# Nanobody mutations at a largely nonpolar site on a YcgL domain

A surface that mixes exposed nonpolar side chains with charged groups poses a double problem: a binder must cover the former without stripping water from the latter and leaving them unpartnered. The YcgL domain-containing protein I596_163 from Xanthomonadales presents such a site, spread over helices and loops. All structures and binding effects described here are computed, not measured.

Target sequence: MDCFVYKSVRKNDTYIFLRDEEGFDVLPAPLAEQLGELAFVIALQLSPERKLAREDVNVVMRNLHEQGFHLQLPLPDDSFMMGPS

Starting nanobody (VHH) sequence: EVQLVESGGGLVQPGGSLRLSCAASGRTFNIVAMGWYRQAPGKGRELVAGINLNLSKTGYADSVKGRFTISRDNAKNTLYLQMNSLRPEDTAVYYCAFYKIVYTPSFLGYEEYWGQGTLVTVSS

Backbone model:
């Protein structure tokens, strides 16, 4: 599965994964408004065996399949994990 | 939008076991994390166990490691907490929480949803 990663210029550490290069029309209007300008980062070939730096690849692939994009926000530290030990 | 209902609390003797359930309903897409918190009378709320779906990572508070197990069913709409070897200091109201990514014209970020809580009392 191909994907194209963009970074929000306005929002810190915020990335959007798309199935098509410059395929921004898939983004809901409120999301596109919040992200603002998007800068291209990288094109990737996704598979269940691929390891991403942060996200589980299967979650990314499911979102790309089901809604056409995957949104990656900055991690809140302790609120989503048992905190750093 | 997302509603959470806890169940399974009650009175149990020290050394006993309980299984808490948290049923999620409503619009459950974009859920990225879930967990159990507890609050004893007169104390702050503390995280007990959590799952981060985006990272595929599970964690526990040191005070419950080896005794408590967080899990969810295959449908991913119910979160569980298996509590074994219960101690009086485990007495608290237990809350489940789900975290969802939300975007509106004025907001992009995480939104948290909480249940009403279920009381666990560990006493002889």

Numbering is sequential along each chain and follows no antibody scheme. All mutations are in the binder. Each mutant is built on and compared with the template, the best design so far, initially the starting nanobody.

## Val32Ile and Gly109His

Val32 in CDR1 has no stable target contact, and Gly109 in CDR3 grazes target Leu73. These changes are predicted to hurt binding severely. No reliable complex emerges, and such sparse original contacts do not explain why.

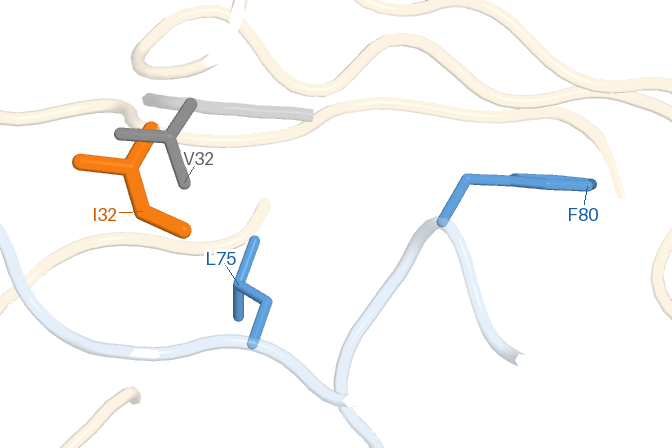
Val32Ile with target Leu75 and Phe80; close-ups show the old side chain in gray, the new in orange and target residues in blue. Each close-up shows one of several predicted models, with close polar atoms joined by dashes; the text goes by what most predictions agree on, which may be fewer bonds.

## Pro105Glu and Tyr110Trp

In CDR3, Pro105 rests against target Pro30 and makes a backbone hydrogen bond to Gln34. Tyr110 covers target Leu73 and Pro76 and hydrogen-bonds to the Pro74 backbone. If both mutations are introduced, the predicted verdict is major impairment. The binder's placement becomes uncertain. Glutamate may be repelled by target Glu33, or the larger indole may fit poorly.

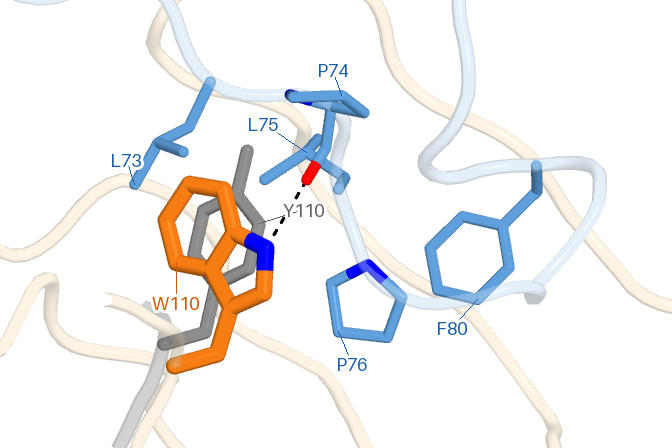
Tyr110Trp with target Leu73, Pro74 and Pro76.

## Asn30Asp and Leu55His

Asn30 in CDR1 brushes target Gln67, while Leu55 in CDR2 lies against target Arg54 and Leu75. The binding outlook is likely negative. Asp30 stays peripheral, and His55 only skims target Asp56. Binder Ile101 gains target Leu71, but binder Leu47 loses target Met82. Loss of the leucine's nonpolar packing is a plausible cause.

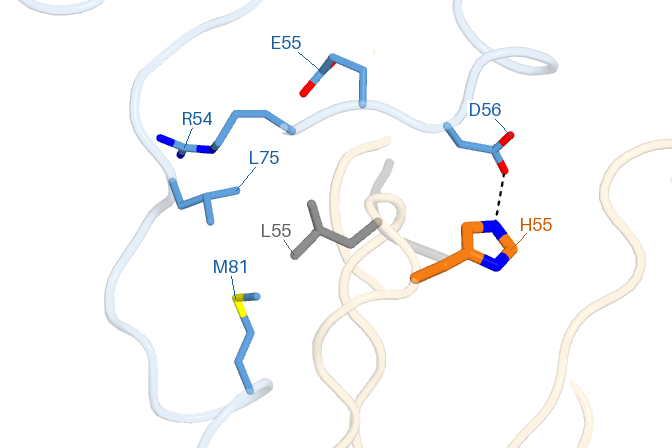
Leu55His with target Arg54, Asp56 and Leu75.

## Asn54Ser and Thr104Ser

Asn54 in CDR2 contacts and hydrogen-bonds to target Glu55, and pairs backbone to backbone with Asp56. Thr104 in CDR3 lightly meets target Pro30 and Gln34. The changes are predicted to hurt binding. Ser104 remains marginal, while Ser54 makes only a backbone bond with target Glu55, suggesting that the shorter side chain anchors CDR2 less well. Contacts around target Met81 and Met82 also rearrange.

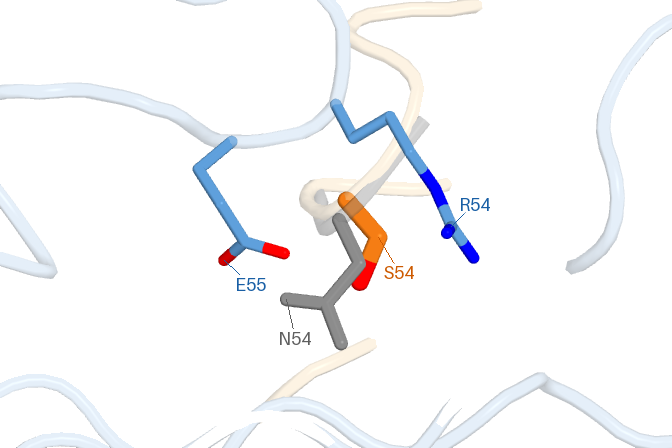
Asn54Ser with target Arg54 and Glu55, the old binder superimposed on the new pose.

## Tyr99Leu and Tyr110Asn

These CDR3 tyrosines lie against target Phe80 and the target's Leu73–Pro76 segment, respectively. With both replaced, the expected verdict is impairment, and no dependable pose is found. Removing both rings probably leaves too little cover for this nonpolar loop, though their shares cannot be separated.

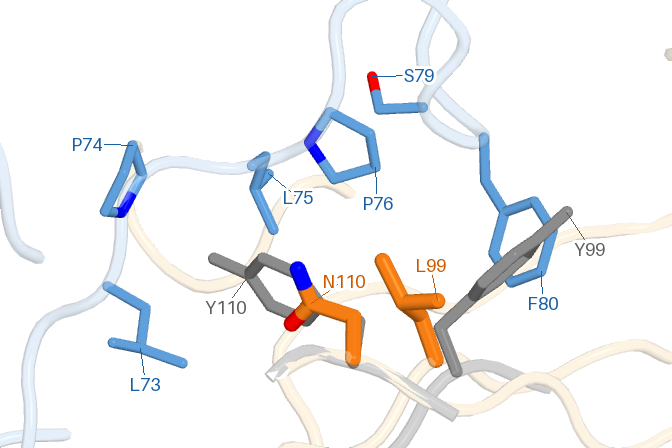
Tyr110Asn and Tyr99Leu with target Leu73, Pro76 and Phe80.

## Asn30Lys and Leu108Asn

Asn30 sits at the rim near target Gln67, whereas Leu108 in CDR3 nestles among target Lys11, Leu31, Gln34 and Leu73. The outlook is likely to be strongly negative. The complex cannot be modelled with confidence. Asn108 is the more obvious suspect, because an amide is costly to bury between leucines.

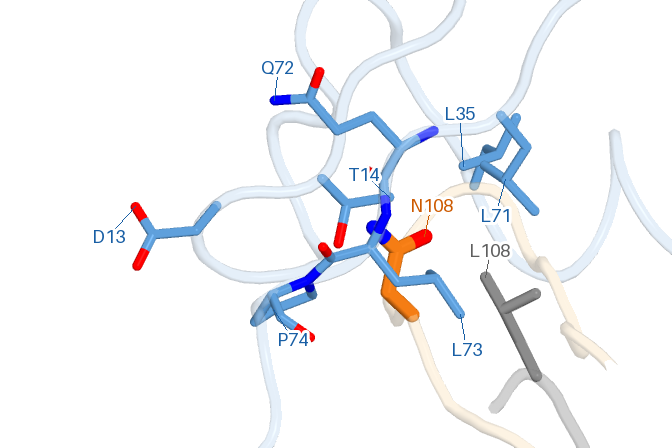
Leu108Asn with target Leu35, Leu71 and Leu73, the mutant superimposed on the template's pose.

## Pro105Ala and Tyr110Phe

Pro105 meets the target helix at Pro30 and Gln34, and Tyr110 bonds to the target's Pro74 backbone. This pair is predicted to hurt binding badly, leaving no convincing arrangement. Phenylalanine lacks the hydroxyl that probably makes that bond, and alanine offers the helix little surface; either could matter.

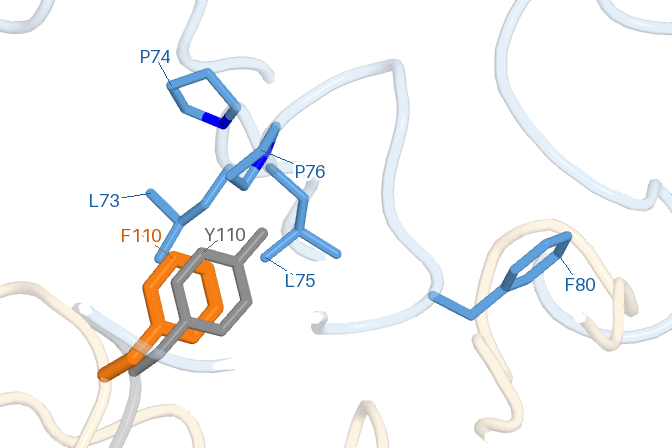
Tyr110Phe with target Leu73, Pro74 and Pro76.

## Thr104Ser and Ser106Pro

Both CDR3 residues graze target Gln34, and Thr104 also skims Pro30. If they are mutated together, the computed verdict is severe impairment. The pose becomes unreliable. With little direct contact at stake, a proline immediately after binder Pro105 may be distorting the loop.

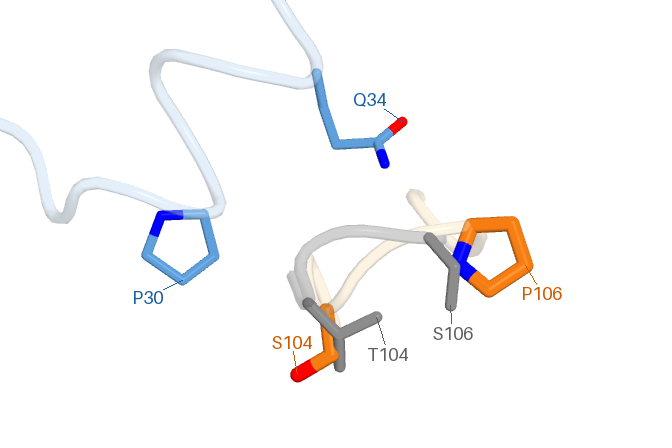
Thr104Ser and Ser106Pro with target Pro30 and Gln34.

## Ser106Gly and Phe107Val

These CDR3 neighbors have only glancing contact with target Gln34. Their replacement gives a sharply negative predicted outlook, with no well-defined complex. The contacts do not account for this, although added flexibility and a missing ring could unsettle the loop that presents binder Leu108.

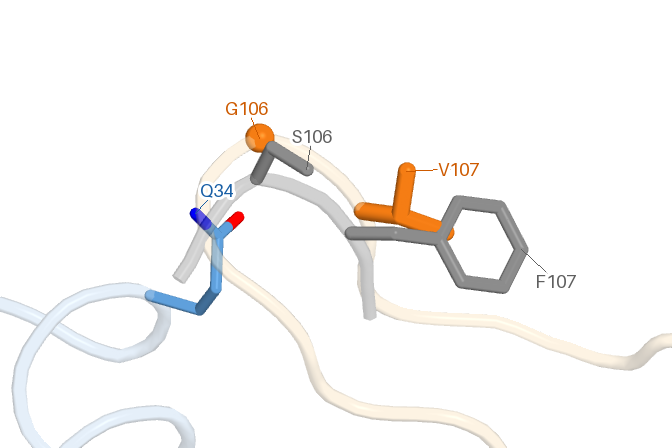
Phe107Val and Ser106Gly with target Gln34.

## Tyr103Ile and Phe107His

Tyr103 in CDR3 lies against target Pro28 and Leu31, while Phe107 brushes Gln34. The changes are expected to hurt binding greatly. No trustworthy pose results. Branched isoleucine may not reproduce the ring's flat contact, and histidine adds polarity that could also disturb the loop.

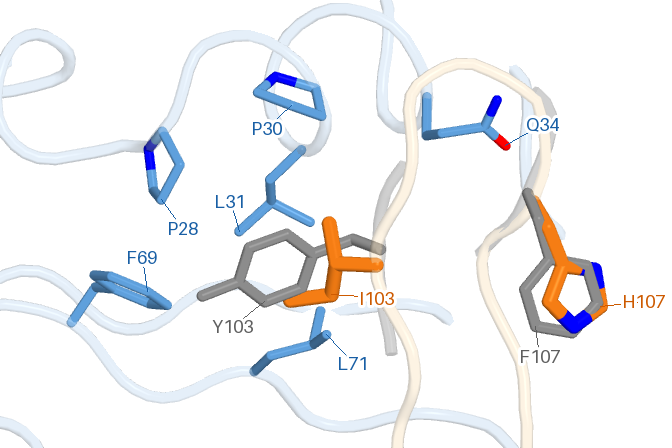
Tyr103Ile and Phe107His with target Pro28, Leu31 and Gln34.

## Tyr103Val and Tyr110Trp

Tyr103 covers target Pro28 and Leu31, and Tyr110 covers target Leu73 and Pro76. With these substitutions, the predicted verdict is heavy impairment. The binder again has no assured position. Valine may be too short for its patch and tryptophan too broad for the other.

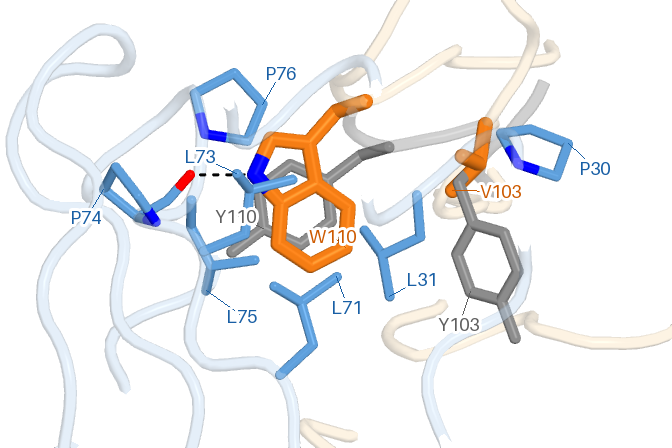
Tyr110Trp and Tyr103Val with target Leu31, Leu73 and Pro76.

## Tyr99Arg and Pro105Arg

Tyr99 contacts target Phe80, and Pro105 contacts target Pro30 and Gln34. The binding outlook is likely to be strongly positive, and this mutant becomes the template.

Arg99 lies along target Pro76 and Phe80 and forms a salt bridge with Asp78. Arg105 forms another with target Glu33 while keeping the backbone bond to Gln34. Framework Tyr37 gains packing and a hydrogen bond at target Met81, although binder Ala33 loses target Phe80 and binder Arg72 approaches the like-charged target Arg62. Arginine probably suits these positions because its long stem can cover nonpolar surface while its tip reaches a carboxylate. Neither mutation is tested alone, so the credit belongs to the pair.

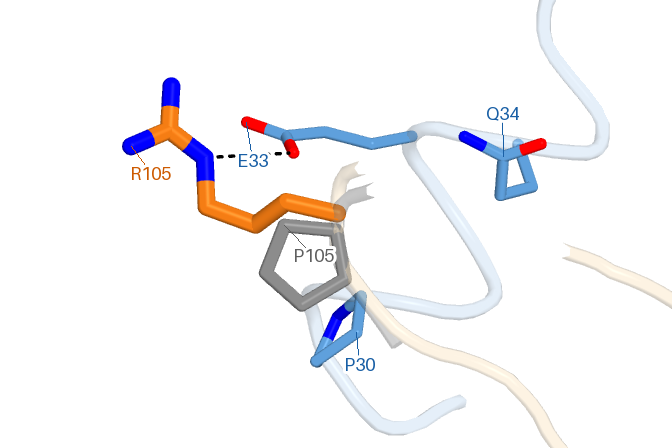
Pro105Arg with target Pro30, Glu33 and Gln34.

## Gly59Pro and Tyr103Phe

Gly59 in CDR2 grazes target Met82, and Tyr103 rests against target Pro28 and Leu31. The changes are predicted to be neutral for binding and are not retained. Phe103 keeps the same partners, suggesting that the ring matters more than the hydroxyl. Pro59 contacts target Met82 and Gly83, and binder Ala33, Leu53 and Leu55 add packing, without evident net benefit.

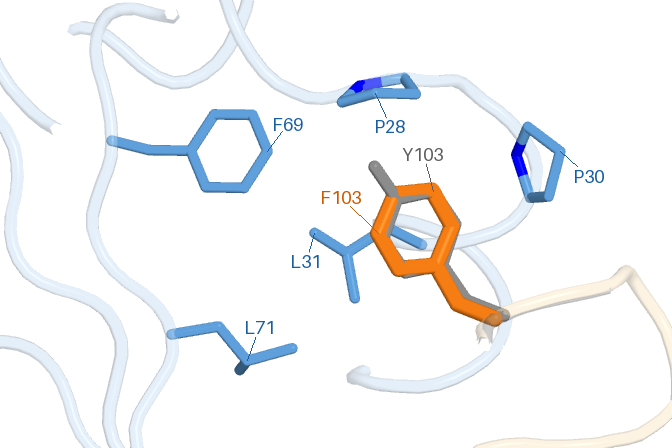
Tyr103Phe with target Pro28, Leu31 and Phe69.

## Gly35Arg and Phe107Leu

Gly35, at the end of CDR1, skims target Met81, and Phe107 skims target Gln34. If both are replaced, the expected verdict is major impairment. Leu107 stays marginal. Arg35 reaches target Phe80, but binder Tyr37 loses both that residue and its bond to Met81, and binder Ala33 loses Met81. Arginine appears to crowd the space these target residues occupy.

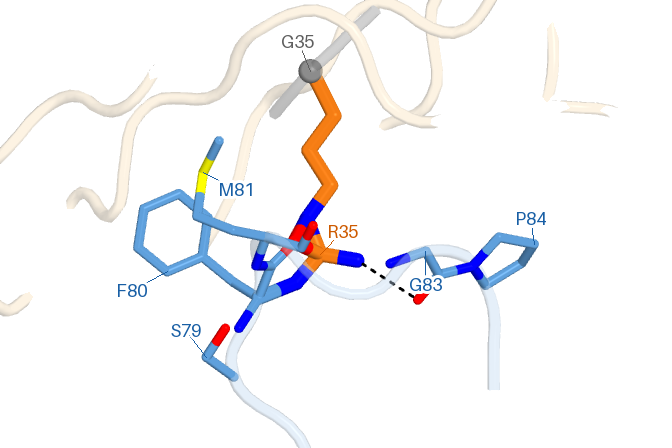
Gly35Arg with target Phe80 and Met81.

## Phe29Tyr and Ala33Leu

In CDR1, Phe29 brushes target Gln67 and Ala33 sits against target Met81. The predicted outlook is strongly negative. Tyr29 has no lasting contact, Leu33 meets target Phe80 instead of Met81, and binder Tyr37 gains a bond to the Phe80 backbone. Leucine's bulk may shift this target segment, at a cost that outweighs relief of the like-charge contact at binder Arg72.

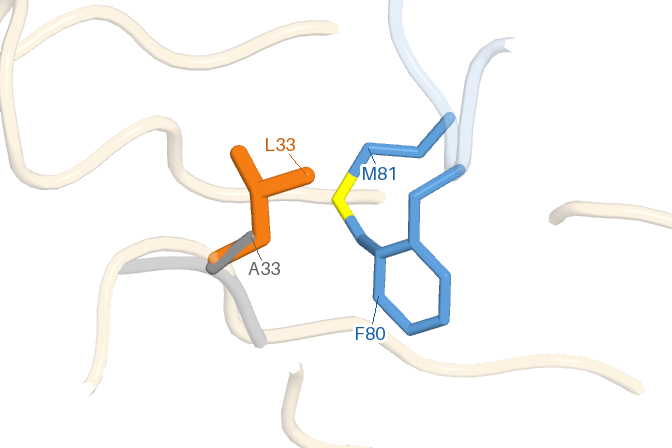
Ala33Leu with target Phe80 and Met81.

## Asn54Lys and Leu108Asn

Asn54 hydrogen-bonds to target Glu55 and Asp56, while Leu108 contacts target Leu31, Gln34 and Leu73. The changes are predicted to hurt binding severely, and no credible pose remains. Both Leu108Asn mutants fare this way, consistent with a need for nonpolar packing there, although lysine may contribute here.

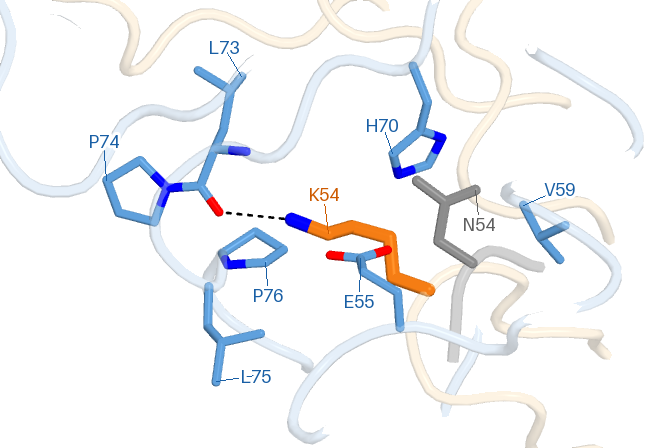
Asn54Lys with target Glu55, Val59 and Leu75.

## Gly50Arg and Gly59Leu

Both CDR2 glycines lightly touch target Met82. With side chains added, the computed verdict is serious impairment. Arg50 contacts target Met81 and Met82, Leu59 finds no steady partner, and binder Tyr37 and Ala97 lose target Phe80. A bulky, charged group beside the methionines plausibly displaces the target segment.

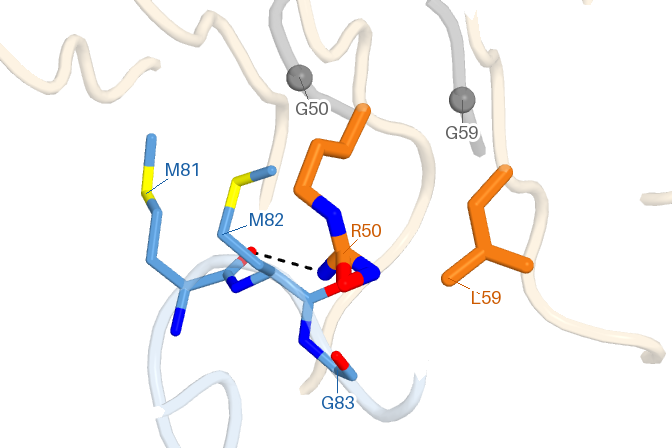
Gly50Arg and Gly59Leu with target Met81, Met82 and Gly83.

## Phe98Tyr and Gly109Trp

In CDR3, Phe98 grazes target Phe80 and Gly109 grazes target Leu73. The outlook is likely positive, and this mutant becomes the template.

Tyr98 remains peripheral, but Trp109 lies against target Leu73 and Pro74, and binder Tyr110 gains a hydrogen bond to the Leu73 backbone. The broad indole probably covers nonpolar surface that glycine leaves open, although its effect is not isolated. The earlier histidine here is smaller and more polar, and comes with a different partner mutation.

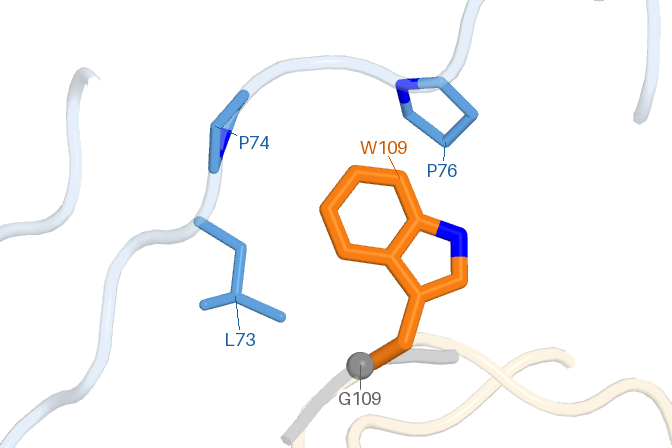
Gly109Trp with target Leu73, Pro74 and Pro76.

## Asn54Phe and Tyr110Arg

In this template Asn54 rests against target Leu75. Tyr110 covers target Leu73 and Pro76 and bonds to the Leu73 and Pro74 backbones. The changes are predicted to hurt binding greatly, leaving the pose unresolved. Arginine probably cannot match the tyrosine's combination of flat packing and hydrogen bonding, and phenylalanine may crowd CDR2.

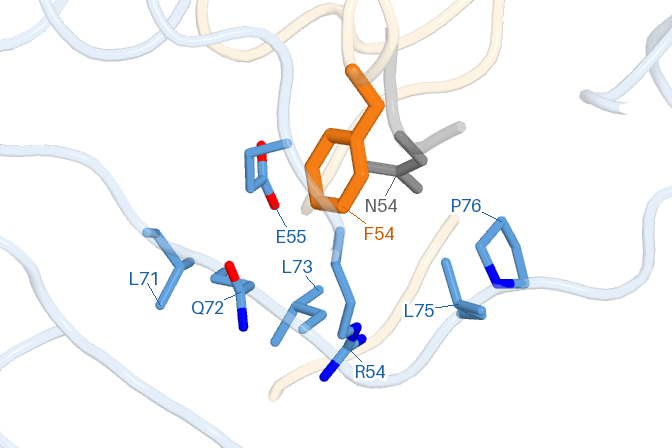
Asn54Phe with target Glu55, Leu73 and Leu75.

## The resulting design

The best design carries Phe98Tyr, Tyr99Arg, Pro105Arg and Gly109Trp. It is predicted to bind far better than the starting nanobody, and its interface is modelled with confidence.

Final sequence: EVQLVESGGGLVQPGGSLRLSCAASGRTFNIVAMGWYRQAPGKGRELVAGINLNLSKTGYADSVKGRFTISRDNAKNTLYLQMNSLRPEDTAVYYCAYRKIVYTRSFLWYEEYWGQGTLVTVSS

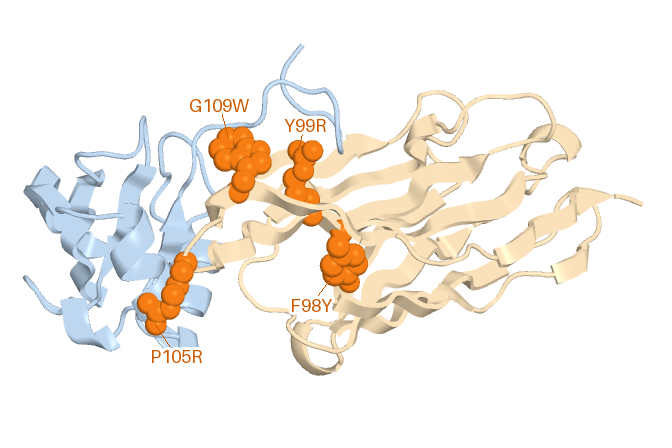
The final complex, with the target in pale blue, the binder in pale orange and side chains that differ from the start as orange spheres.

## What the target wants from a binder

The predictions favor a CDR3 that covers the target's nonpolar surface: an aromatic ring at binder position 103 for target Pro28 and Leu31, Leu108 between target Leu31 and Leu73, and Trp109 and Tyr110 along target Leu73–Pro76. Every mutant that replaces Tyr110 fares worse, even with phenylalanine. Alongside this packing, they favor arginines at binder positions 99 and 105, facing target Asp78 and Glu33.

Target Phe80, Met81 and Met82 appear to need room to settle against the binder, including framework Tyr37, Leu47 and Trp114. Small residues are therefore preferred at binder positions 33, 35 and 50, where even arginine accompanies large predicted losses. In CDR2, the predictions favor keeping Asn54 and Leu55 beside target Leu75.

They disfavor a polar residue at binder position 108, branched aliphatic residues at 103, and changes at 104, 106 and 107, which may shape CDR3 despite scant target contact. Because all mutations come in pairs, each single-position preference remains an inference.